Engineer: How does an antibody grip a helical surface where small hydrophobic patches lie among amides, acids and the exposed backbone of a loop? The target is a bacterial DNA-binding protein.

Target sequence: MTKADVVNIIANATGLTKVETEAVVNGFISTIRDALKEGNGIEIRGFGTFKVREKRPRVARNPRTGEKVNIPNKFVPIFKPSKELKNLVDNQHKRL

Starting Fv: VH: QVQLQESGPGLVKPSQTLSLTCSFSGFSISNLEYAYGWIRQPSGKGLEWLAYIFGNDRTYYNPSLKSRLTISKDTSKNQVSLKITSVTAADTAVYFCARADFMPLAYWGQGTLVTVSS VL: DIQMTQSTSSLSASVGDRVTITCRASQRIYNVLAWYQQKPGKAVKLLIYYASSLQSGVPSRFSGSGSGTDYTLTISSLQQEDFATYFCQQSHSSVPTFGQGTKLEIK

Computed backbone of the complex, before any changes:
């Protein structure tokens, strides 16, 4: 399923045009991206939380040379599903 | 408790306008999250979607009947209405109203029979 | 418009049977499919939405499955109250369309 498919489903369900729906969907995506870029989380109750996680700096070895490599800290965007969403998915797949 | 009840004329003469009303209880149709629709079923035949009206007051019609259909809301009476102009015997059916909760038609009325006959 | 086909118009079964009803779309509908139960003189009841999600208050013996163009409704252990007509419906397109129905009768 692509973004275009999501837009089509939402447009048909809400009575918005595809153009209007795409603008809203793009706005939602852009808002999440910009919030994460600024280090802010977005909580959607019943669904989950978008937030930034820090991966701690570490030291590893180059597998080709054996040389020590310092891997600096890294910030990654994550999605943490709500309990409700996890239970819904687990229960539905166990019933199949 | 969400309930829907159709009201219609029972009998309509050919070439006249058929008017139907759906009364809603247990929620307000002024809410923006739902769509309200009409579906019909001729005797011994399948279901045919006729129209939607959405919370934003936009209307959508089955293209095969579009020029003859008008759907409207009256939020003060908590009612949705459908008009079908220039009726023929082919418009004889049971007419259902329904509420769509995002995608599915989650709640339906019991249906009302409309017969088009001289 | 997307045509929905239920190849079986009538099906006979006994209480306790496992029953499967099929529905085929003329094109991909991305699981935007619902199943409904119709009994004479009663409001139509939603059973399954989004192909496989069980509507609140519907018994767990009802299940839906499928993807692409082919979808099924399953009743795992048929009860007396399950004798009715069952319709599938797509709402992926701007014109929602229904299958012609499958009447489930007492054998």
């Amino acid at each position: 399923m692509t973004k275009a498919d999501v837009v089509n489903i939402i447009a048909n369900a809400t009575g918005l045009t595809k153009v209007e729906t795409e603008a809203v969907v793009n706005g939602f995506i852009s808002t999440i991206r910009d919030a994460l870029k600024e280090g802010n989380g977005i909580e959607i109750r019943g669904f989950g939380t978008f937030k930034v996680r820090e991966k701690r700096p570490r030291v590893a070895r180059n597998p080709r040379t054996g040389e020590k490599v310092n891997i600096p800290n890294k910030f990654v965007p994550i999605f943490k599903p709500s309990k409700e969403l996890k239970n819904l998915v687990d229960n539905q797949h166990k019933r199949l | 408790q969400v309930q829907l009840q159709e009201s219609g004329p029972g009998l309509v003469k050919p070439s006249q306008t058929l008017s139907l009303t759906c009364s809603f209880s247990g929620f307000s149709i002024s809410n923006l999250e739902y769509a309200y629709g009409w579906i019909r079923q001729p005797s011994g035949k399948g279901l045919e979607w006729l129209a939607y009206i959405f919370g934003n007051d936009r209307t959508y019609y089955n293209p095969s009947l579009k020029s003859r259909l008008t759907i409207s809301k009256d939020t003060s009476k908590n009612q949705v209405s459908l008009k079908i102009t220039s009726v023929t015997a082919a418009d004889t059916a049971v007419y259902f109203c329904a509420r769509a909760d995002f995608m599915p038609l989650a709640y339906w009325g019991q249906g009302t029979l409309v017969t088009v006959s001289s | 418009d997307i045509q929905m086909t239920q190849s079986t118009s009538s099906l006979s079964a006994s209480v306790g049977d496992r029953v499967t009803i099929t529905c085929r779309a003329s094109q991909r509908i991305y699981n935007v499919l619902a199943w409904y139960q119709q009994k004479p003189g009663k409001a139509v009841k939603l059973l399954i939405y989004y192909a496989s999600s069980l509507q609140s208050g519907v018994p767990s013996r009802f299940s839906g499955s499928g993807s692409g163009t082919d979808y099924t409704l399953t009743i795992s252990s048929l009860q007396q109250e399950d004798f009715a007509t069952y319709f599938c419906q797509q709402s992926h397109s701007s014109v929602p369309t229904f299958g012609q129905g499958t009447k489930l009768e007492i054998k």

Analyst: Every structure here, and the effect of every substitution, is inferred from computed predictions rather than measured. H: and L: mark the antibody's heavy and light chains, target residues have no prefix, and numbering is sequential along each chain. Each variant is built on and compared with the baseline, the best design so far.

Engineer: What does L:Y50I do in CDR-L2?

Analyst: Predicted affinity is about the same, so the baseline stays. The tyrosine only grazes M1 and isoleucine finds no lasting contact, so there seems little to lose.

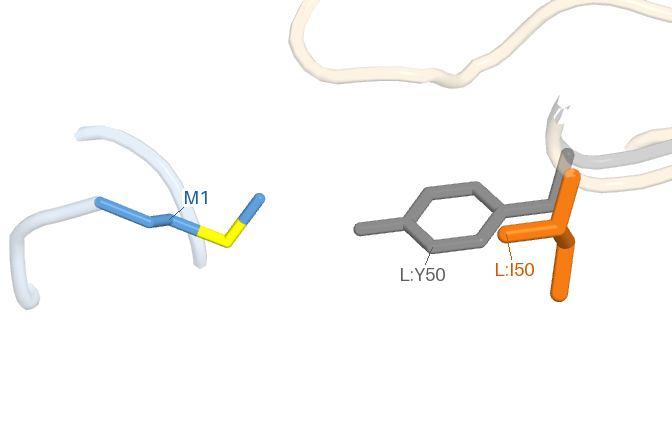
L:Y50I near target M1, with the old side chain gray, the new one orange and target residues blue. Here and below, any dashes link polar atoms that lie close in one sampled model; the discussion ignores those that don't recur across predictions.

Engineer: And L:H92N, in CDR-L3?

Analyst: It comes out level in the prediction and is not kept. Both residues hydrogen-bond to N8 and N12 through their own backbone, which needs no particular side chain.

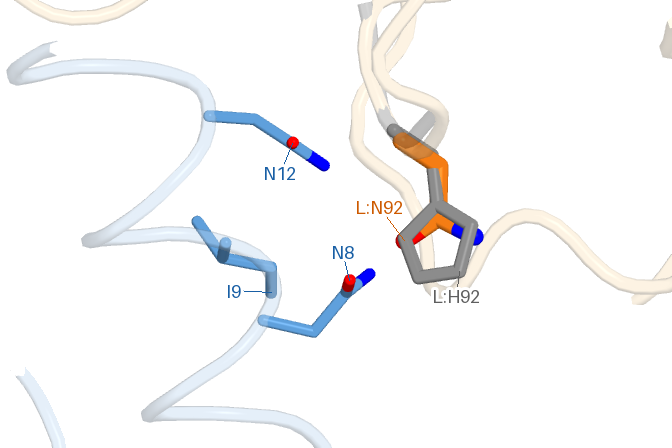
L:H92N with target N8, I9 and N12.

Engineer: What about L:H92W?

Analyst: This variant is predicted to bind more tightly and becomes the baseline. Tryptophan keeps the backbone bonds and lays its broad ring against D5, N8 and I9, while H:M103 gains contact with A13. The extra buried surface probably accounts for the gain.

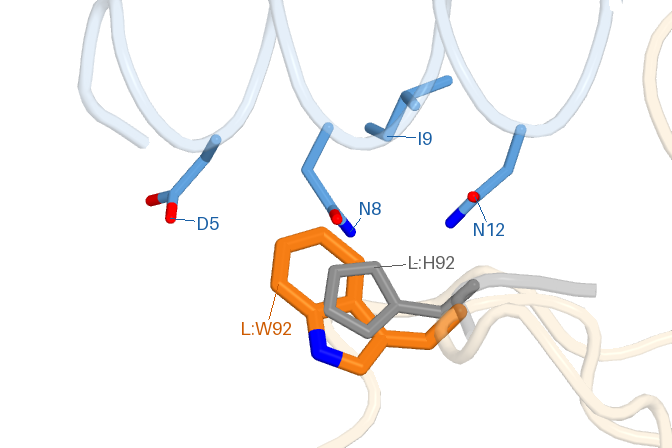
L:H92W with target D5, N8, I9 and N12.

Engineer: How does H:Y60R fare in CDR-H2?

Analyst: Predicted affinity rises, and the arginine is carried forward. Tyrosine rests on G15 and hydrogen-bonds to its backbone. Arginine still lies against G15 but bonds to N12 and the backbone of A11 and L16. Its long, flexible hydrogen-bond donor plausibly suits the carbonyls exposed where the helix ends. Elsewhere, H:N56 gains a bond to the T14 backbone and H:M103 leaves A13.

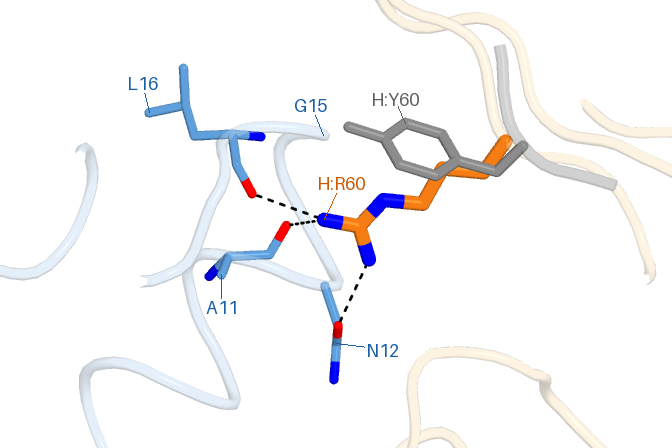
H:Y60R with target A11, N12, G15 and L16.

Engineer: What happens with L:S52T in CDR-L2?

Analyst: The prediction hardly moves, and serine stays. Threonine retains the backbone bond to Q92 and adds another hydrogen bond to that residue, which may merely replace one with water.

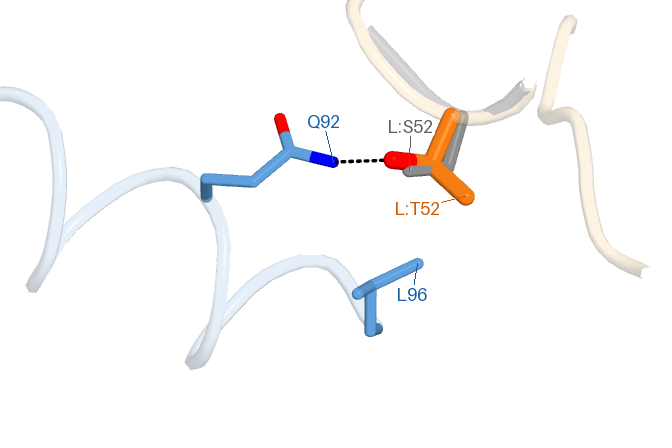
L:S52T with target Q92 and L96.

Engineer: And H:F54D, in CDR-H2?

Analyst: Predicted affinity falls sharply, so phenylalanine remains. Its ring covers A13, T14 and G15, whereas the aspartate variant has no reliably modelled arrangement, leaving its contacts unknown. Burying a charge against methyl groups and backbone carbonyls would probably be costly.

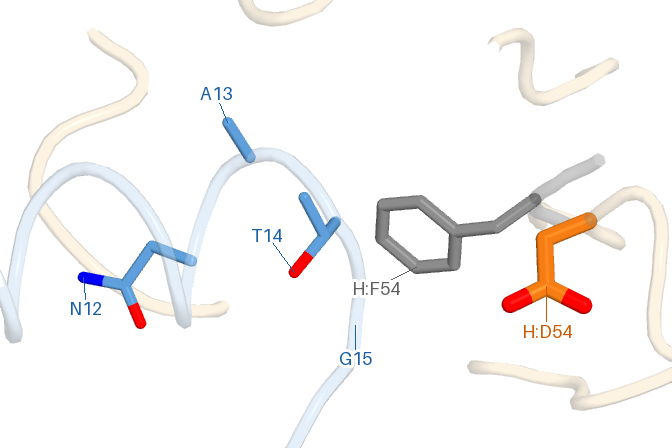
H:F54D with target N12, A13, T14 and G15.

Engineer: What about H:R60V together with L:V32L in CDR-L1?

Analyst: The pair comes out behind in the prediction and is dropped. Valine holds none of arginine's contacts, and the bond from H:N56 to T14 disappears. The light-chain leucine meets I9 as its predecessor does. The lost hydrogen bonds are the likelier cause, but neither substitution is seen alone.

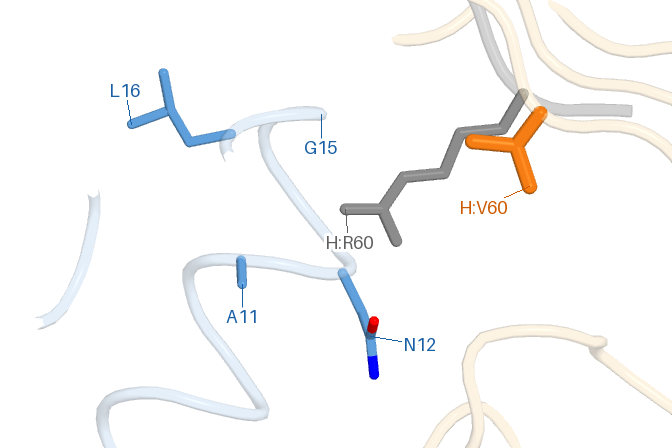
H:R60V with target A11, N12, G15 and L16.

Engineer: How does H:F54M compare with the baseline?

Analyst: It is predicted to bind more weakly and is set aside. Methionine touches T14 and G15 but misses A13. Although H:R58 gains contact with L16, H:R60 loses its bonds to A11, N12 and L16. The rigid ring may therefore both cover the surface and help position its neighbours.

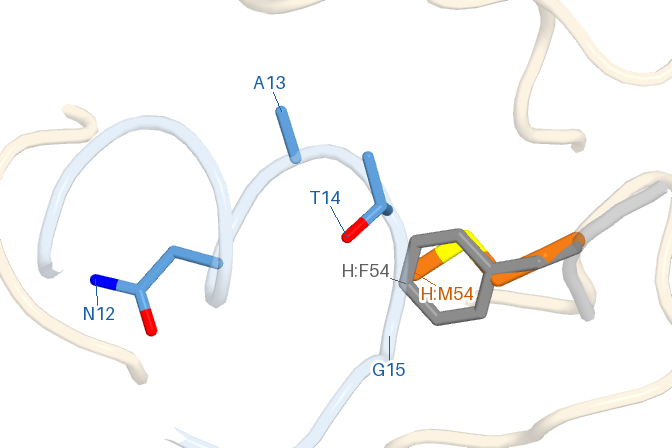
H:F54M with target N12, A13, T14 and G15.

Engineer: What comes of combining L:Y30V, in CDR-L1, with L:S52R?

Analyst: Together they are expected to enhance affinity, and both enter the baseline. Valine sits against D5 as tyrosine does, and arginine keeps serine's backbone bond to Q92. The new feature is a salt bridge from L:R28 to D5. A smaller neighbour might make room for it, but the contacts do not establish why the pair helps or which substitution matters.

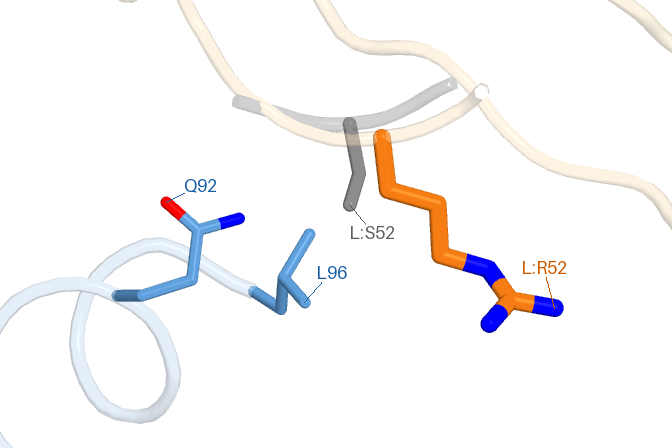
L:S52R with target Q92 and L96.

Engineer: And L:W92Y?

Analyst: Predicted affinity holds roughly steady, so tryptophan stays. Tyrosine preserves the backbone bonds and the packing against D5, N8 and I9. It adds a hydrogen bond to D5, while L:L54 loses contact with R95. Either large aromatic ring seems able to cover this patch.

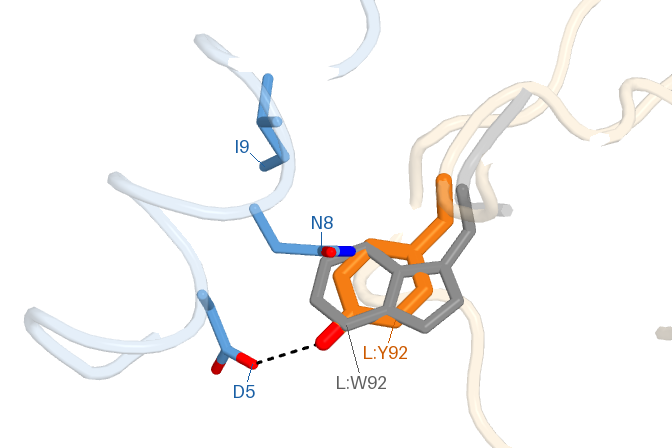
L:W92Y with target D5, N8 and I9.

Engineer: What does L:S53T do in CDR-L2?

Analyst: It makes no appreciable difference to the prediction and is not adopted. Both residues only brush Q92, so the added methyl group probably has little to engage.

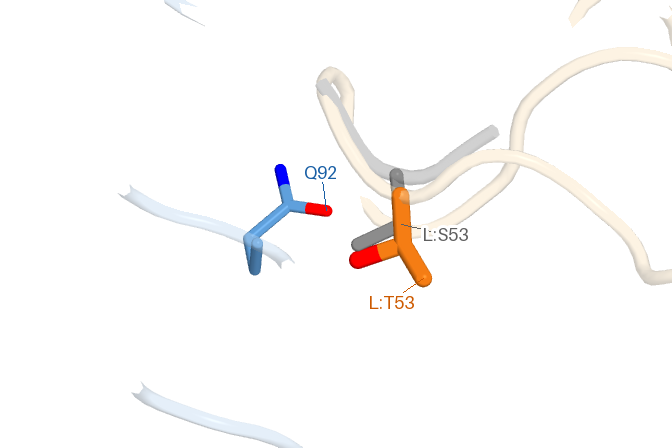
L:S53T with target Q92.

Engineer: How about H:R58S in CDR-H2 with H:F102M in CDR-H3?

Analyst: That combination is expected to reduce affinity, and the baseline stands. Serine trades arginine's salt bridge to E20 and packing against G15 for a hydrogen bond to the G15 backbone. Phenylalanine spans I9, I10 and A13, while methionine reaches only A13. H:M103 picks up N12, but H:N56 loses its bond to T14. Lost charge pairing, reduced hydrophobic cover or both could be responsible.

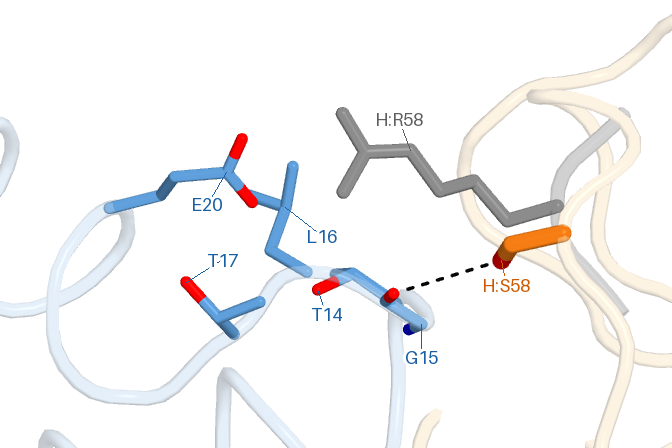
H:R58S with target T14, G15, L16, T17 and E20.

Engineer: And H:N31T, in CDR-H1?

Analyst: The variant about ties with the baseline in the prediction, so asparagine remains. Neither residue makes a persistent contact with the target.

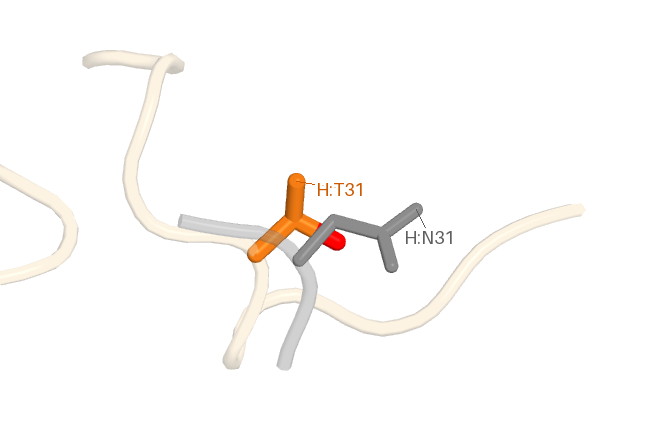
H:N31T, with no target residue close enough to be drawn.

Engineer: What is the effect of L:W92N?

Analyst: Predicted affinity falls, and tryptophan is retained. The backbone bonds to N8 and N12 survive, but the packing against D5, N8 and I9 goes. Since asparagine matches histidine here and tyrosine matches tryptophan, the advantage appears to come from a large ring lying on the helix.

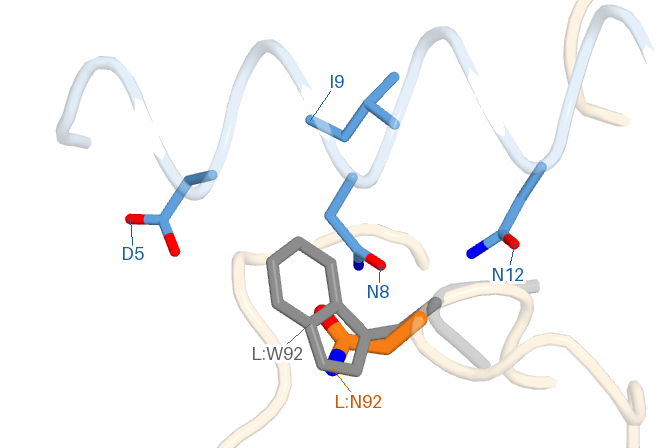
L:W92N with target D5, N8, I9 and N12.

Engineer: What about L:R28A in CDR-L1?

Analyst: It is predicted to bind about as tightly, and the baseline is unchanged. Alanine gives up the salt bridge to D5 with nothing in its place. That bridge may be worth little in water, which also makes it a doubtful explanation for the gain from L:Y30V with L:S52R.

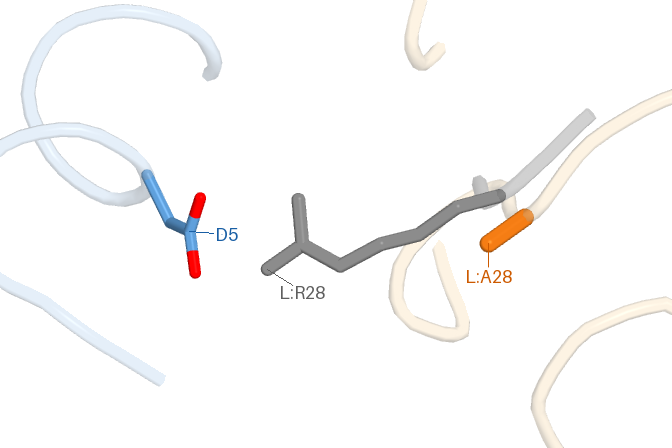
L:R28A with target D5.

Engineer: And L:V30A, in the same loop?

Analyst: Expected affinity is much the same, and valine stays. Alanine loses the contact with D5 and only skims M1, suggesting that valine's packing contributes little.

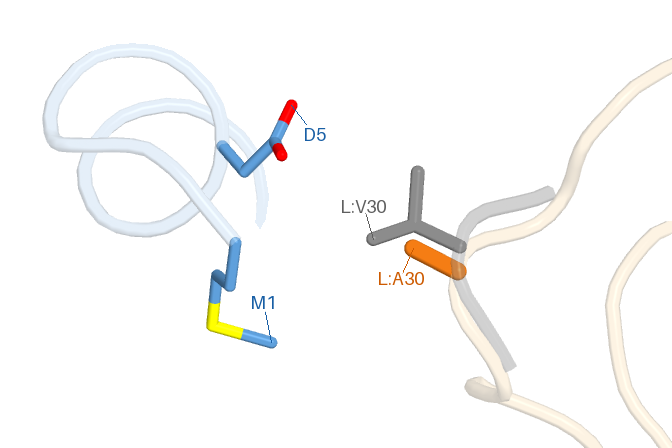
L:V30A with target M1 and D5.

Engineer: Which design ranks highest overall?

Analyst: The one carrying H:Y60R, L:Y30V, L:S52R and L:H92W. It comes out far ahead of the start in the prediction, with moderate confidence in its modelled interface.

Final Fv: VH: QVQLQESGPGLVKPSQTLSLTCSFSGFSISNLEYAYGWIRQPSGKGLEWLAYIFGNDRTRYNPSLKSRLTISKDTSKNQVSLKITSVTAADTAVYFCARADFMPLAYWGQGTLVTVSS VL: DIQMTQSTSSLSASVGDRVTITCRASQRIVNVLAWYQQKPGKAVKLLIYYARSLQSGVPSRFSGSGSGTDYTLTISSLQQEDFATYFCQQSWSSVPTFGQGTKLEIK

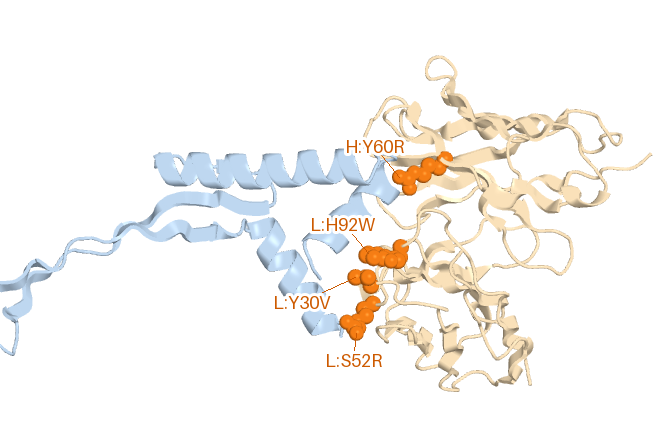
The whole final complex, with the target pale blue, the antibody pale orange and side chains that differ from the start as orange spheres.

Engineer: So what does this target want from a binder?

Analyst: The predictions favor aromatic cover along the helix and hydrogen-bond donors at its end. That means tryptophan or tyrosine at L:92 over D5, N8 and I9, phenylalanine at H:54 over A13 to G15, and arginine at H:60 reaching N12 and the nearby backbone. They also favor keeping H:R58 opposite E20 and H:F102 on I9, I10 and A13, though these are judged only as a pair, as is the benefit of L:V30 with L:R52.

Peripheral positions such as L:28, L:50 and L:53 tolerate the substitutions tried, and an extra polar contact does not by itself raise predicted affinity. The predictions argue against replacing the central rings with small or flexible side chains and, most strongly, against aspartate at H:54.